Side-chain requirements for a minibinder against a Catovirus acyltransferase-family protein

A binder that covers a chemically mixed surface must bury nonpolar groups while finding partners for the polar groups it removes from water. The site studied here, on an acyl-CoA N-acyltransferase superfamily protein from Catovirus, posed this problem with methionine, leucine and aromatic side chains set among acidic and basic residues.

Target sequence: MNKVKNNINNNDLTIIPIDSKYFVNKPNINLFIDIVYQNFIGLSKYDKLKHTYDDIFELIKSSKFKGFFIKDKKKIIGYLLGEVTMLSGGRNVFFISYVYISKHYRKHGLASKLLDLVIGTAKKLKLDTVMLICDTEDDEVYNFYLKRGFMLDLIMRRYDRHDVLSLPNGFI

Starting minibinder, 73 residues: MRVLRFNIEGYRVVVRIRKIPGTDIFDFTFTIRDRRGREVRVEVFRYFPGGRLSLSHATLISLDRIYEIIRSL

A model of the two together, with the target as the first chain:
């Protein structure tokens, strides 16, 4: 059943850029962190990366935090959470930590829209690349990023079972 | 204190991360062991993230520094 596809045509969907100030006067921050945590453990069937509730809290409270919400009216149905940081070699990167699309909204290009917005943000801020860490045994997610132009980062290649993926020169 | 562990190119790396009390500065201590379990390098790196340090940020900075160290061995 493709009822979600009609919603994606999508007079009711909005995408909102967010940063650490989004939560300053919002009493629901702890509820949101719990949702991100539950989504993370529910999606990760490989190595789970051992992220904790406190790890998510530290991200969203960071002055470097940047992300996007996808809303259907007032309901958050997807997000991308990350941060802008400078690596020791001088590269400034947008690092993606968490990406989630609610099950009923999947396979309608929303994750690709989030990546397009991240790339746009990286261009506006004149960052060097967009970067993430992916478990090499998570084929679906790994291939999703490969199809969008990500490749093994030439400097920080891999550790354990994880690849560091980034966009090559010319994408930003 | 946070402890991160990595297996990279046959090396076993333990990174101990401690926030210096009263500051936003973090000490990263890298202990690198080879395939035989011998400690081949200990290095301290002081990092100022400009605020909070997320797990993802700490992981990325650790990886960046580890690759520099390993290439110097």
């Amino acid at each position: 059943m493709n009822k979600v596809k009609n919603n994606i045509n999508n007079n009711d969907l909005t995408i909102i850029p967010i940063d650490s100030k989004y939560f300053v006067n919002k009493p629901n921050i702890n509820l949101f962190i719990d949702i991100v945590y539950q989504n993370f453990i529910g999606l990760s069937k490989y190595d789970k990366l051992k992220h904790t509730y406190d790890d998510i809290f530290e991200l969203i409270k960071s002055s470097k935090f940047k992300g996007f919400f996808i809303k259907d009216k007032k309901k958050i149905i997807g997000y991308l959470l990350g941060e802008v940081t400078m690596l020791s070699g001088g590269r400034n990167v947008f690092f993606i930590s968490y990406v989630y699309i609610s099950k009923h909204y999947r396979k309608h290009g929303l994750a690709s829209k989030l990546l397009d917005l991240v790339i746009g943000t990286a261009k506006k801020l004149k960052l060097d690349t967009v970067m993430l860490i992916c478990d090499t045994e998570d084929d679906e997610v790994y291939n999703f990023y490969l199809k969008r132009g990500f490749m093994l980062d030439l400097i920080m290649r891999r550790y354990d079972r994880h690849d560091v993926l980034s966009l090559p020169n010319g994408f930003i | 204190m946070r402890v991160l562990r990595f297996n990279i190119e046959g090396y076993r790396v333990v990174v101990r991360i401690r926030k210096i009390p009263g500051t936003d500065i973090f000490d990263f201590t890298f202990t690198i062991r080879d395939r035989r379990g011998r400690e081949v390098r200990v290095e301290v790196f002081r990092y100022f993230p400009g605020g909070r340090l997320s797990l993802s940020h700490a992981t990325l900075i650790s990886l960046d520094r580890i690759y520099e160290i390993i290439r110097s061995l």

All structures and effects on binding came from a structure prediction model, and none from laboratory testing.

The starting binder engaged the target mainly through its first strand, its helix and the loop before that helix. Each mutant of the binder was made from and compared with the current lead, initially the starting design.

1. The first mutant changed leucine 55 to phenylalanine, early in the helix, where the leucine lay against target His51 and Asp55. This was predicted to weaken binding greatly, and the mutation was discarded. The model could not place the mutant reliably, perhaps because the rigid ring needed more room than leucine.

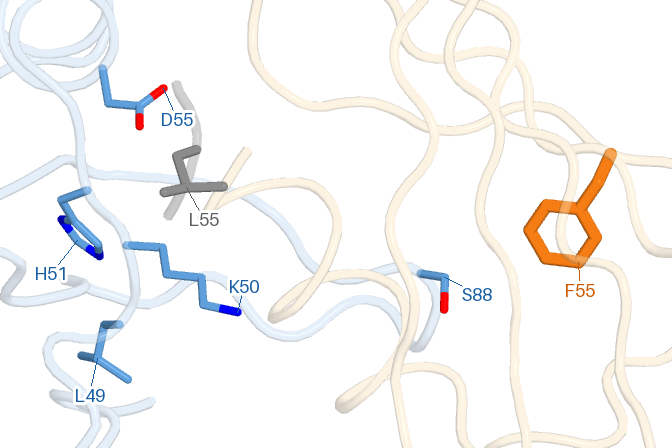
Leucine 55 to phenylalanine, overlaid on the earlier pose, with the old side chain gray, the new one orange and target residues including His51 and Asp55 blue. Each close-up shows one of several predicted models, with close polar atoms joined by dashes; the description keeps to bonds found in a majority of the models.

2. Arginine 2 to lysine was combined with leucine 55 to tyrosine. Arg2, on the first strand, formed a salt bridge with target Asp55, which Leu55 touched along with target His51. The pair was predicted to weaken binding severely and was dropped. No dependable bound arrangement emerged. Since lysine preserved the charge, suspicion fell on the aromatic ring, although its effect was not isolated.

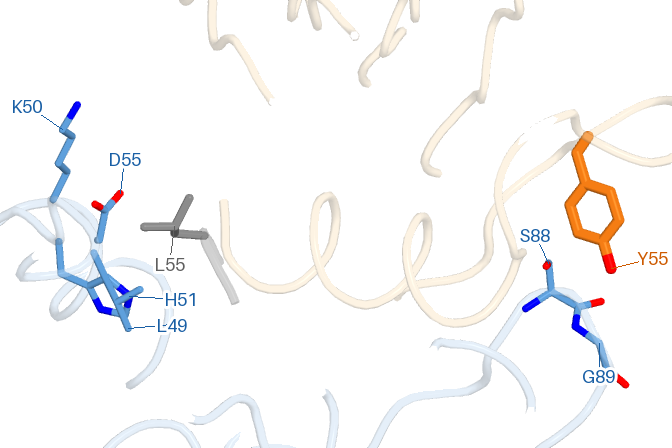
Leucine 55 to tyrosine, overlaid on the earlier pose near target Leu49, His51 and Asp55.

3. Late in the helix, tyrosine 67 to phenylalanine altered a residue that touched target Met156 and hydrogen-bonded to the backbone of target Arg158. Binding was predicted to strengthen, and this mutant became the current lead. Phe67 rested against target Met156 and Arg157. The hydroxyl's bond may not have repaid the cost of shedding water, whereas the plain ring could settle against the nonpolar parts of these side chains.

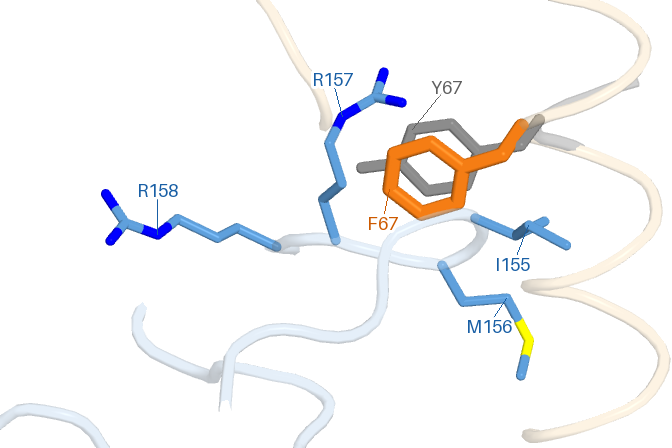
Tyrosine 67 to phenylalanine beside target Ile155, Met156, Arg157 and Arg158.

4. Two helix mutations followed, isoleucine 61 to leucine and leucine 63 to alanine. Ile61 grazed target Met86, while Leu63 lay against target Met156 and Tyr159. Together they were predicted to weaken binding greatly, and neither was kept. The mutant's placement was uncertain. Alanine plausibly left a hydrophobic gap, though altered branching at position 61 could also have contributed.

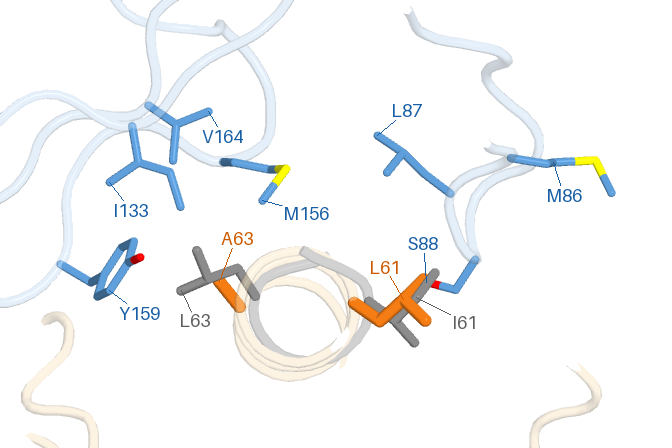
Leucine 63 to alanine and isoleucine 61 to leucine, with target Met86, Leu87, Met156 and Tyr159.

5. Leucine 55 to phenylalanine recurred, now alongside Phe67, again replacing the contact with target His51 and Asp55. The mutation was predicted to weaken binding sharply and was rejected. Once more no reliable complex formed in the model, suggesting a local problem of fit that the gain further along the helix could not offset.

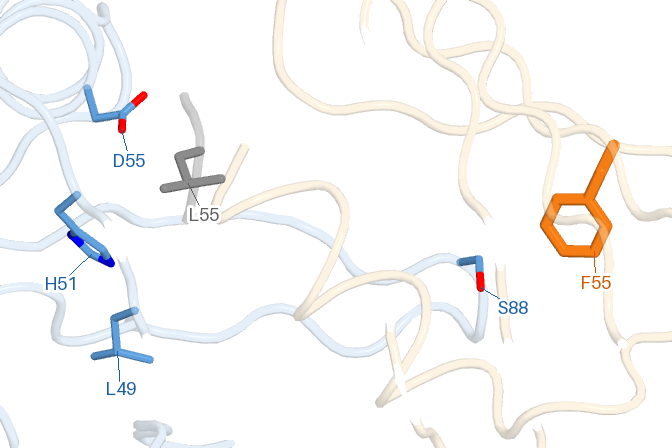
Leucine 55 to phenylalanine, superimposed on the earlier pose with target Leu49, His51, Asp55 and Ser88.

6. Arginine 36 to aspartate, in a loop without steady target contact, accompanied histidine 57 to isoleucine, in the helix, where the histidine touched and hydrogen-bonded to target Thr85. The pair was predicted to strengthen binding, and both entered the current lead. Ile57 lay against target Glu83 and Thr85, binder Phe45 gained contact with target Ser88, and Asp36 found no steady partner. Isoleucine may have suited the carbon atoms of those strand residues, but the shift in overall charge could also have helped.

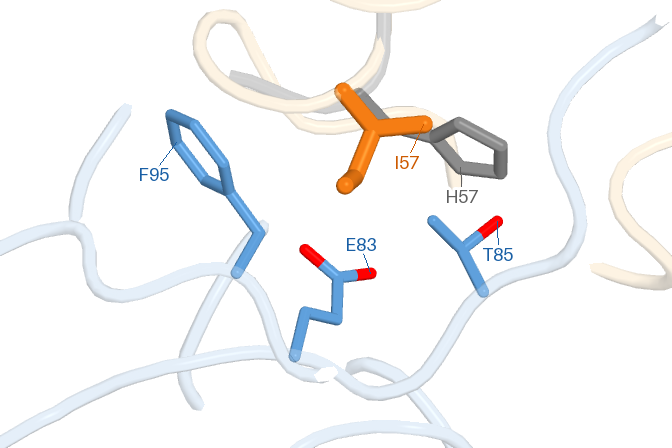
Histidine 57 to isoleucine beside target Glu83, Thr85 and Phe95.

7. The next mutant carried arginine 2 to glutamate and phenylalanine 67 to isoleucine. Arg2 paired with target Asp55, and Phe67 covered target Ile155, Met156 and Arg157. Binding was predicted to weaken greatly, so the current lead stood. The new contacts could not be established. Glutamate probably repelled the aspartate, and isoleucine may have replaced the flat ring poorly.

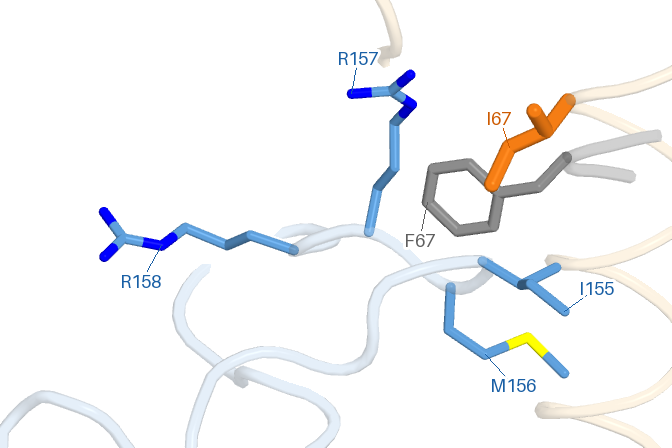
Phenylalanine 67 to isoleucine with target Ile155 through Arg158.

8. Phenylalanine 6 to tyrosine, on the first strand, was paired with leucine 63 to asparagine. Both original residues touched target Tyr159, and Leu63 also met target Met156. These mutations were predicted to weaken binding severely and were set aside. The model found no convincing placement, possibly because both brought polar groups into a hydrophobic cluster.

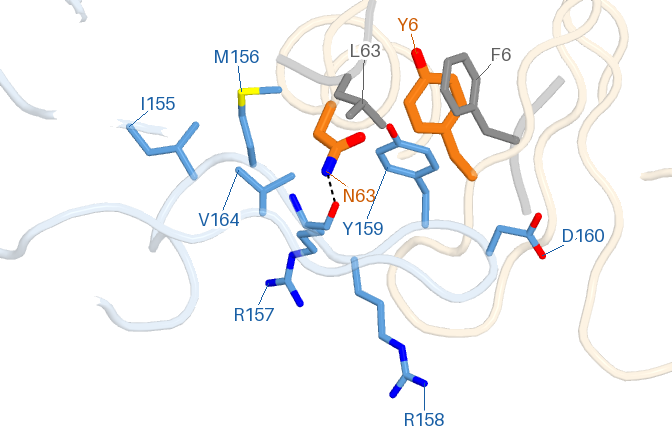
Leucine 63 to asparagine and phenylalanine 6 to tyrosine, with target residues including Met156 and Tyr159.

9. Leucine 63 to phenylalanine came with arginine 71 to isoleucine. Leu63 contacted target Met156 and Tyr159, while Arg71, near the helix end, hydrogen-bonded to the backbone of target Ile155 and lay near the like-charged target Arg157. A large weakening of binding was predicted, and neither was retained. The bound geometry was unresolved. Crowding at position 63 or the lost hydrogen bond may have outweighed any relief of repulsion.

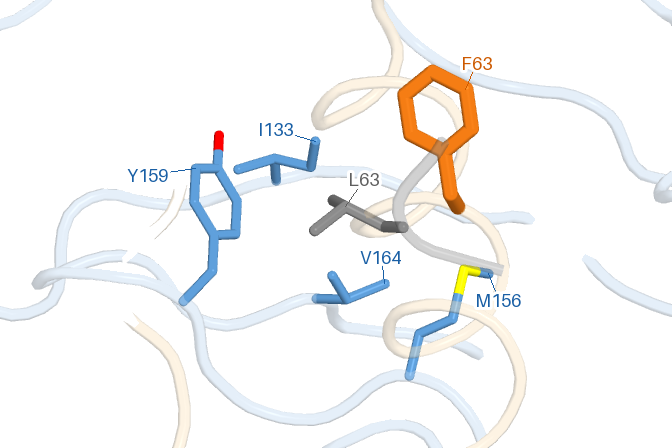
Leucine 63 to phenylalanine, overlaid on the earlier pose among target Ile133, Met156, Tyr159 and Val164.

10. Threonine 59 to arginine replaced a helix residue that only brushed target Ile133 and Tyr159. Predicted binding was essentially unchanged, and the threonine stayed. Arg59 reached target Leu49, a contact perhaps too modest to outweigh the cost of restraining a flexible side chain.

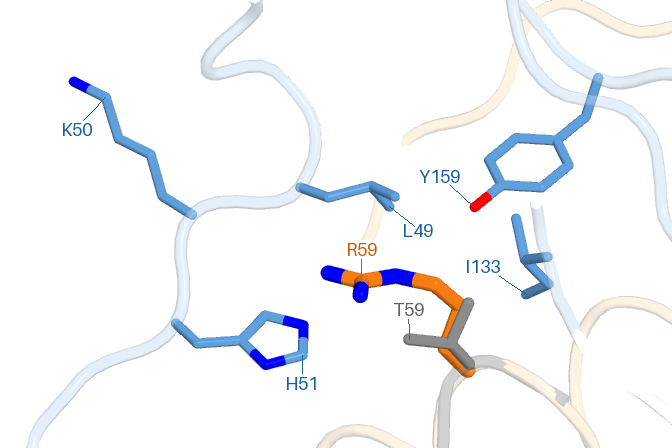
Threonine 59 to arginine with target Leu49, Ile133 and Tyr159.

11. Isoleucine 32 to valine was made together with arginine 65 to proline. Ile32, on the third strand, had no steady target contact, and Arg65, in the helix, skimmed target Ser88. The combination was predicted to weaken binding greatly and was discarded. No trustworthy complex was obtained. Proline lacks a backbone amide hydrogen and probably disturbed the helix, although valine might also have loosened the fold.

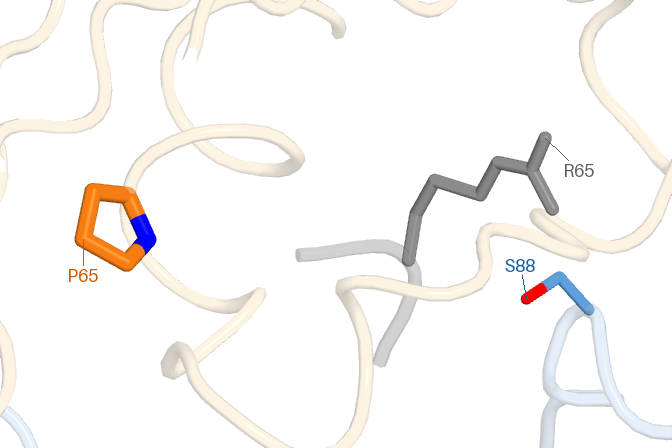
Arginine 65 to proline, superimposed on the earlier pose near target Ser88.

12. Threonine 29 to valine exchanged a hydroxyl for a methyl group at a third-strand position lacking steady target contact. This was predicted to weaken binding and was not kept. Val29 likewise had no steady partner, so the contacts did not explain the result.

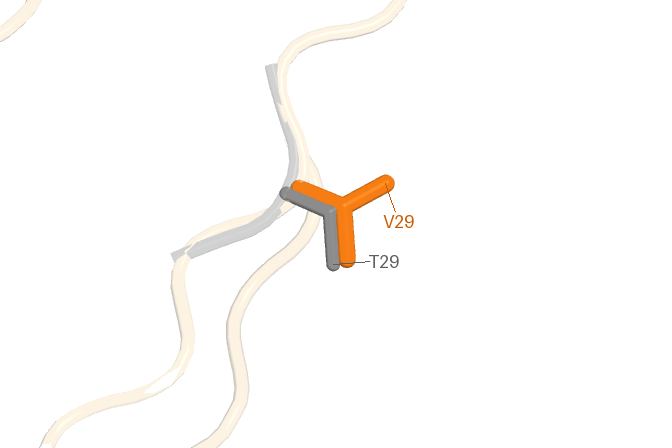
Threonine 29 to valine, with no target residue close enough to be drawn.

13. Methionine 1 to glutamate, at the amino terminus, accompanied isoleucine 66 to alanine, in the helix. Neither original residue consistently touched the target. Binding was predicted to strengthen, and the double mutant became the current lead. Neither new residue made steady contact, and binder Ser54 lost its contact with target Leu59, leaving the gain unexplained by the interface.

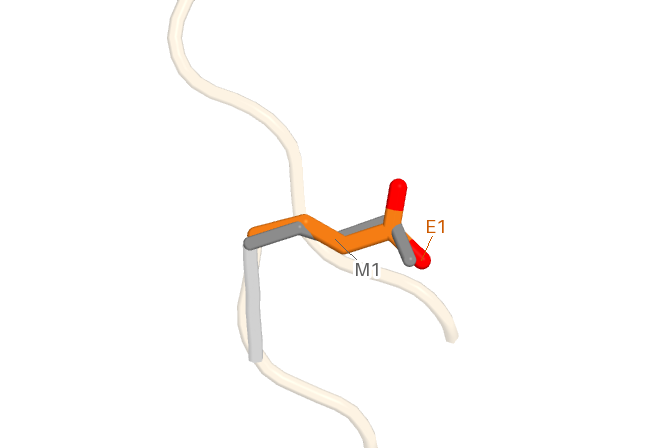
Methionine 1 to glutamate, with no target residue near enough to appear.

14. Serine 54 to arginine was combined with phenylalanine 67 to leucine. Ser54, just before the helix, hydrogen-bonded to target Glu83, and Phe67 lay along target Ile155 through Arg158. The mutations were predicted to weaken binding sharply and were dropped. The model could not settle on a binding mode. Arginine may have been too large despite its complementary charge, and leucine may have covered less surface than the ring.

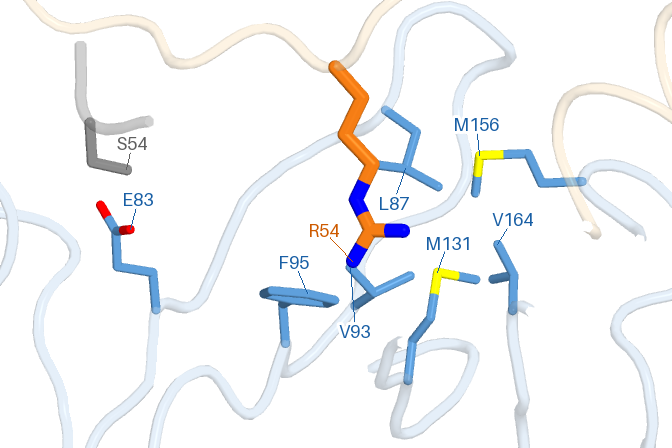
Serine 54 to arginine, overlaid on the earlier pose with target residues including Glu83, Phe95 and Met131.

15. Arginine 65 to asparagine altered the helix residue in glancing contact with target Ser88. The prediction left binding about the same, and the current lead was retained. Asn65 hydrogen-bonded to target Ser88 while binder Asp64 lost a bond to that residue, so one interaction apparently replaced another.

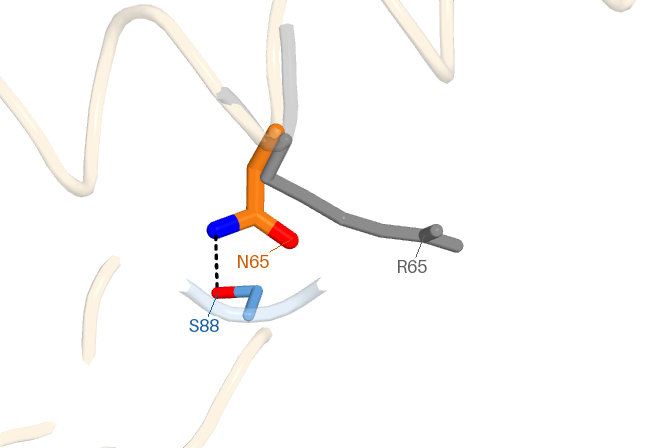
Arginine 65 to asparagine beside target Ser88.

16. Asparagine 7 to tyrosine was paired with isoleucine 57 to asparagine. Asn7, on the first strand, bonded to target Asp160 through both backbone and side chain, and Ile57 touched target Glu83 and Thr85. Binding was predicted to weaken, and neither mutation advanced. Tyr7 kept the backbone bonds but lost the side-chain bond, while Asn57 traded its packing for a hydrogen bond to target Thr85. Either loss could have been responsible.

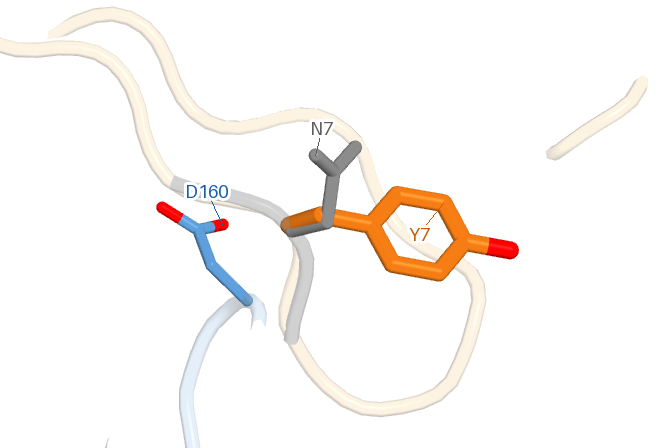
Asparagine 7 to tyrosine beside target Asp160.

17. Arginine 52 to lysine came with isoleucine 57 to arginine. Arg52, in the loop before the helix, formed a salt bridge with target Glu58 and touched target Lys61, while Ile57 met target Glu83 and Thr85. The pair was predicted to weaken binding and was rejected. Arg57 formed a salt bridge with target Glu83, hydrogen-bonded to target Ser62 and touched target Lys64, but Lys52 merely rested against target Glu58. Binder Pro49, Ile61 and Leu63 also lost contacts, suggesting that the new polar interactions did not cover the wider cost.

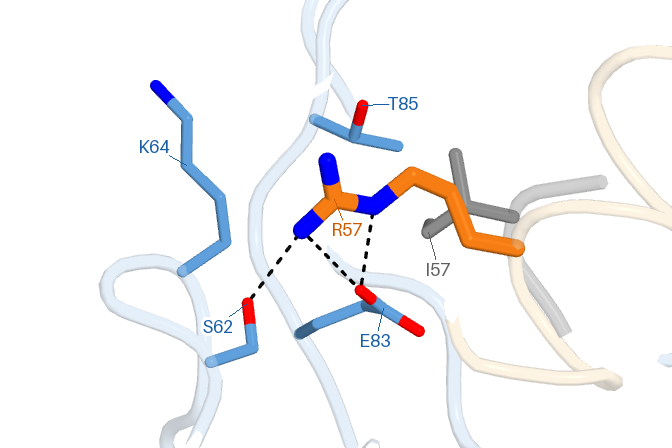
Isoleucine 57 to arginine among target Ser62, Lys64, Glu83 and Thr85.

18. Isoleucine 57 to leucine and phenylalanine 67 to glutamate altered the contacts with target Glu83 and Thr85 and with target Ile155 through Arg158, respectively. They were predicted to weaken binding, and the current lead stood. Leu57 touched target Lys64 and Thr85, whereas Glu67 scarcely reached target Ile155 and Met156. Binder Ser54 and Glu68 gained contacts, but Ile8, Leu63 and Asp64 each lost some. Removal of the ring was a plausible cause, though it was not isolated.

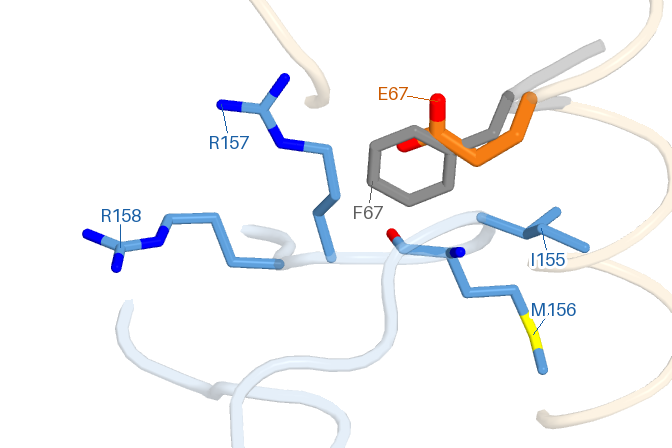
Phenylalanine 67 to glutamate with target Ile155, Met156, Arg157 and Arg158.

The best design overall was mutant 13, which was predicted to bind far more strongly than the starting design, with a confidently modelled interface. It carried methionine 1 to glutamate, arginine 36 to aspartate, histidine 57 to isoleucine, isoleucine 66 to alanine and tyrosine 67 to phenylalanine.

Final sequence: ERVLRFNIEGYRVVVRIRKIPGTDIFDFTFTIRDRDGREVRVEVFRYFPGGRLSLSIATLISLDRAFEIIRSL

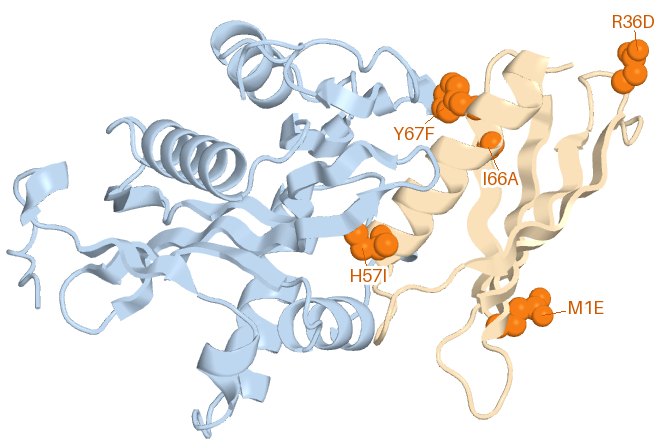
The whole final complex, with the target pale blue, the binder pale orange and side chains that differ from the start as orange spheres.

The predictions favored a binder helix with closely fitted nonpolar side chains: Leu55 against target His51 and Asp55, Ile57 against target Glu83 and Thr85, Leu63 against target Met156 and Tyr159, and Phe67 along target Ile155 through Arg158. Single mutations supported only the preferences at positions 55 and 67, while the others rested on double mutants. Binder Phe6, Ile8 and Leu60 extended this hydrophobic surface, although the last two were never varied.

Around it, the favored design kept salt bridges from binder Arg2, Glu9 and Arg52 to target Asp55, Arg157 and Glu58, respectively. Hydrogen bonds likewise joined binder Asn7, Ser54, Ser56 and Asp64 to target Asp160, Glu83, Ser97 and Ser88. The predictions disfavored an aromatic ring at binder position 55 and valine at 29. With less certain attribution, they also disfavored a smaller, polar or aromatic residue at 63, a nonaromatic one at 67, an acid at 2, arginine at 54 and proline within the helix. New polar bonds brought no predicted benefit where existing contacts were lost in exchange.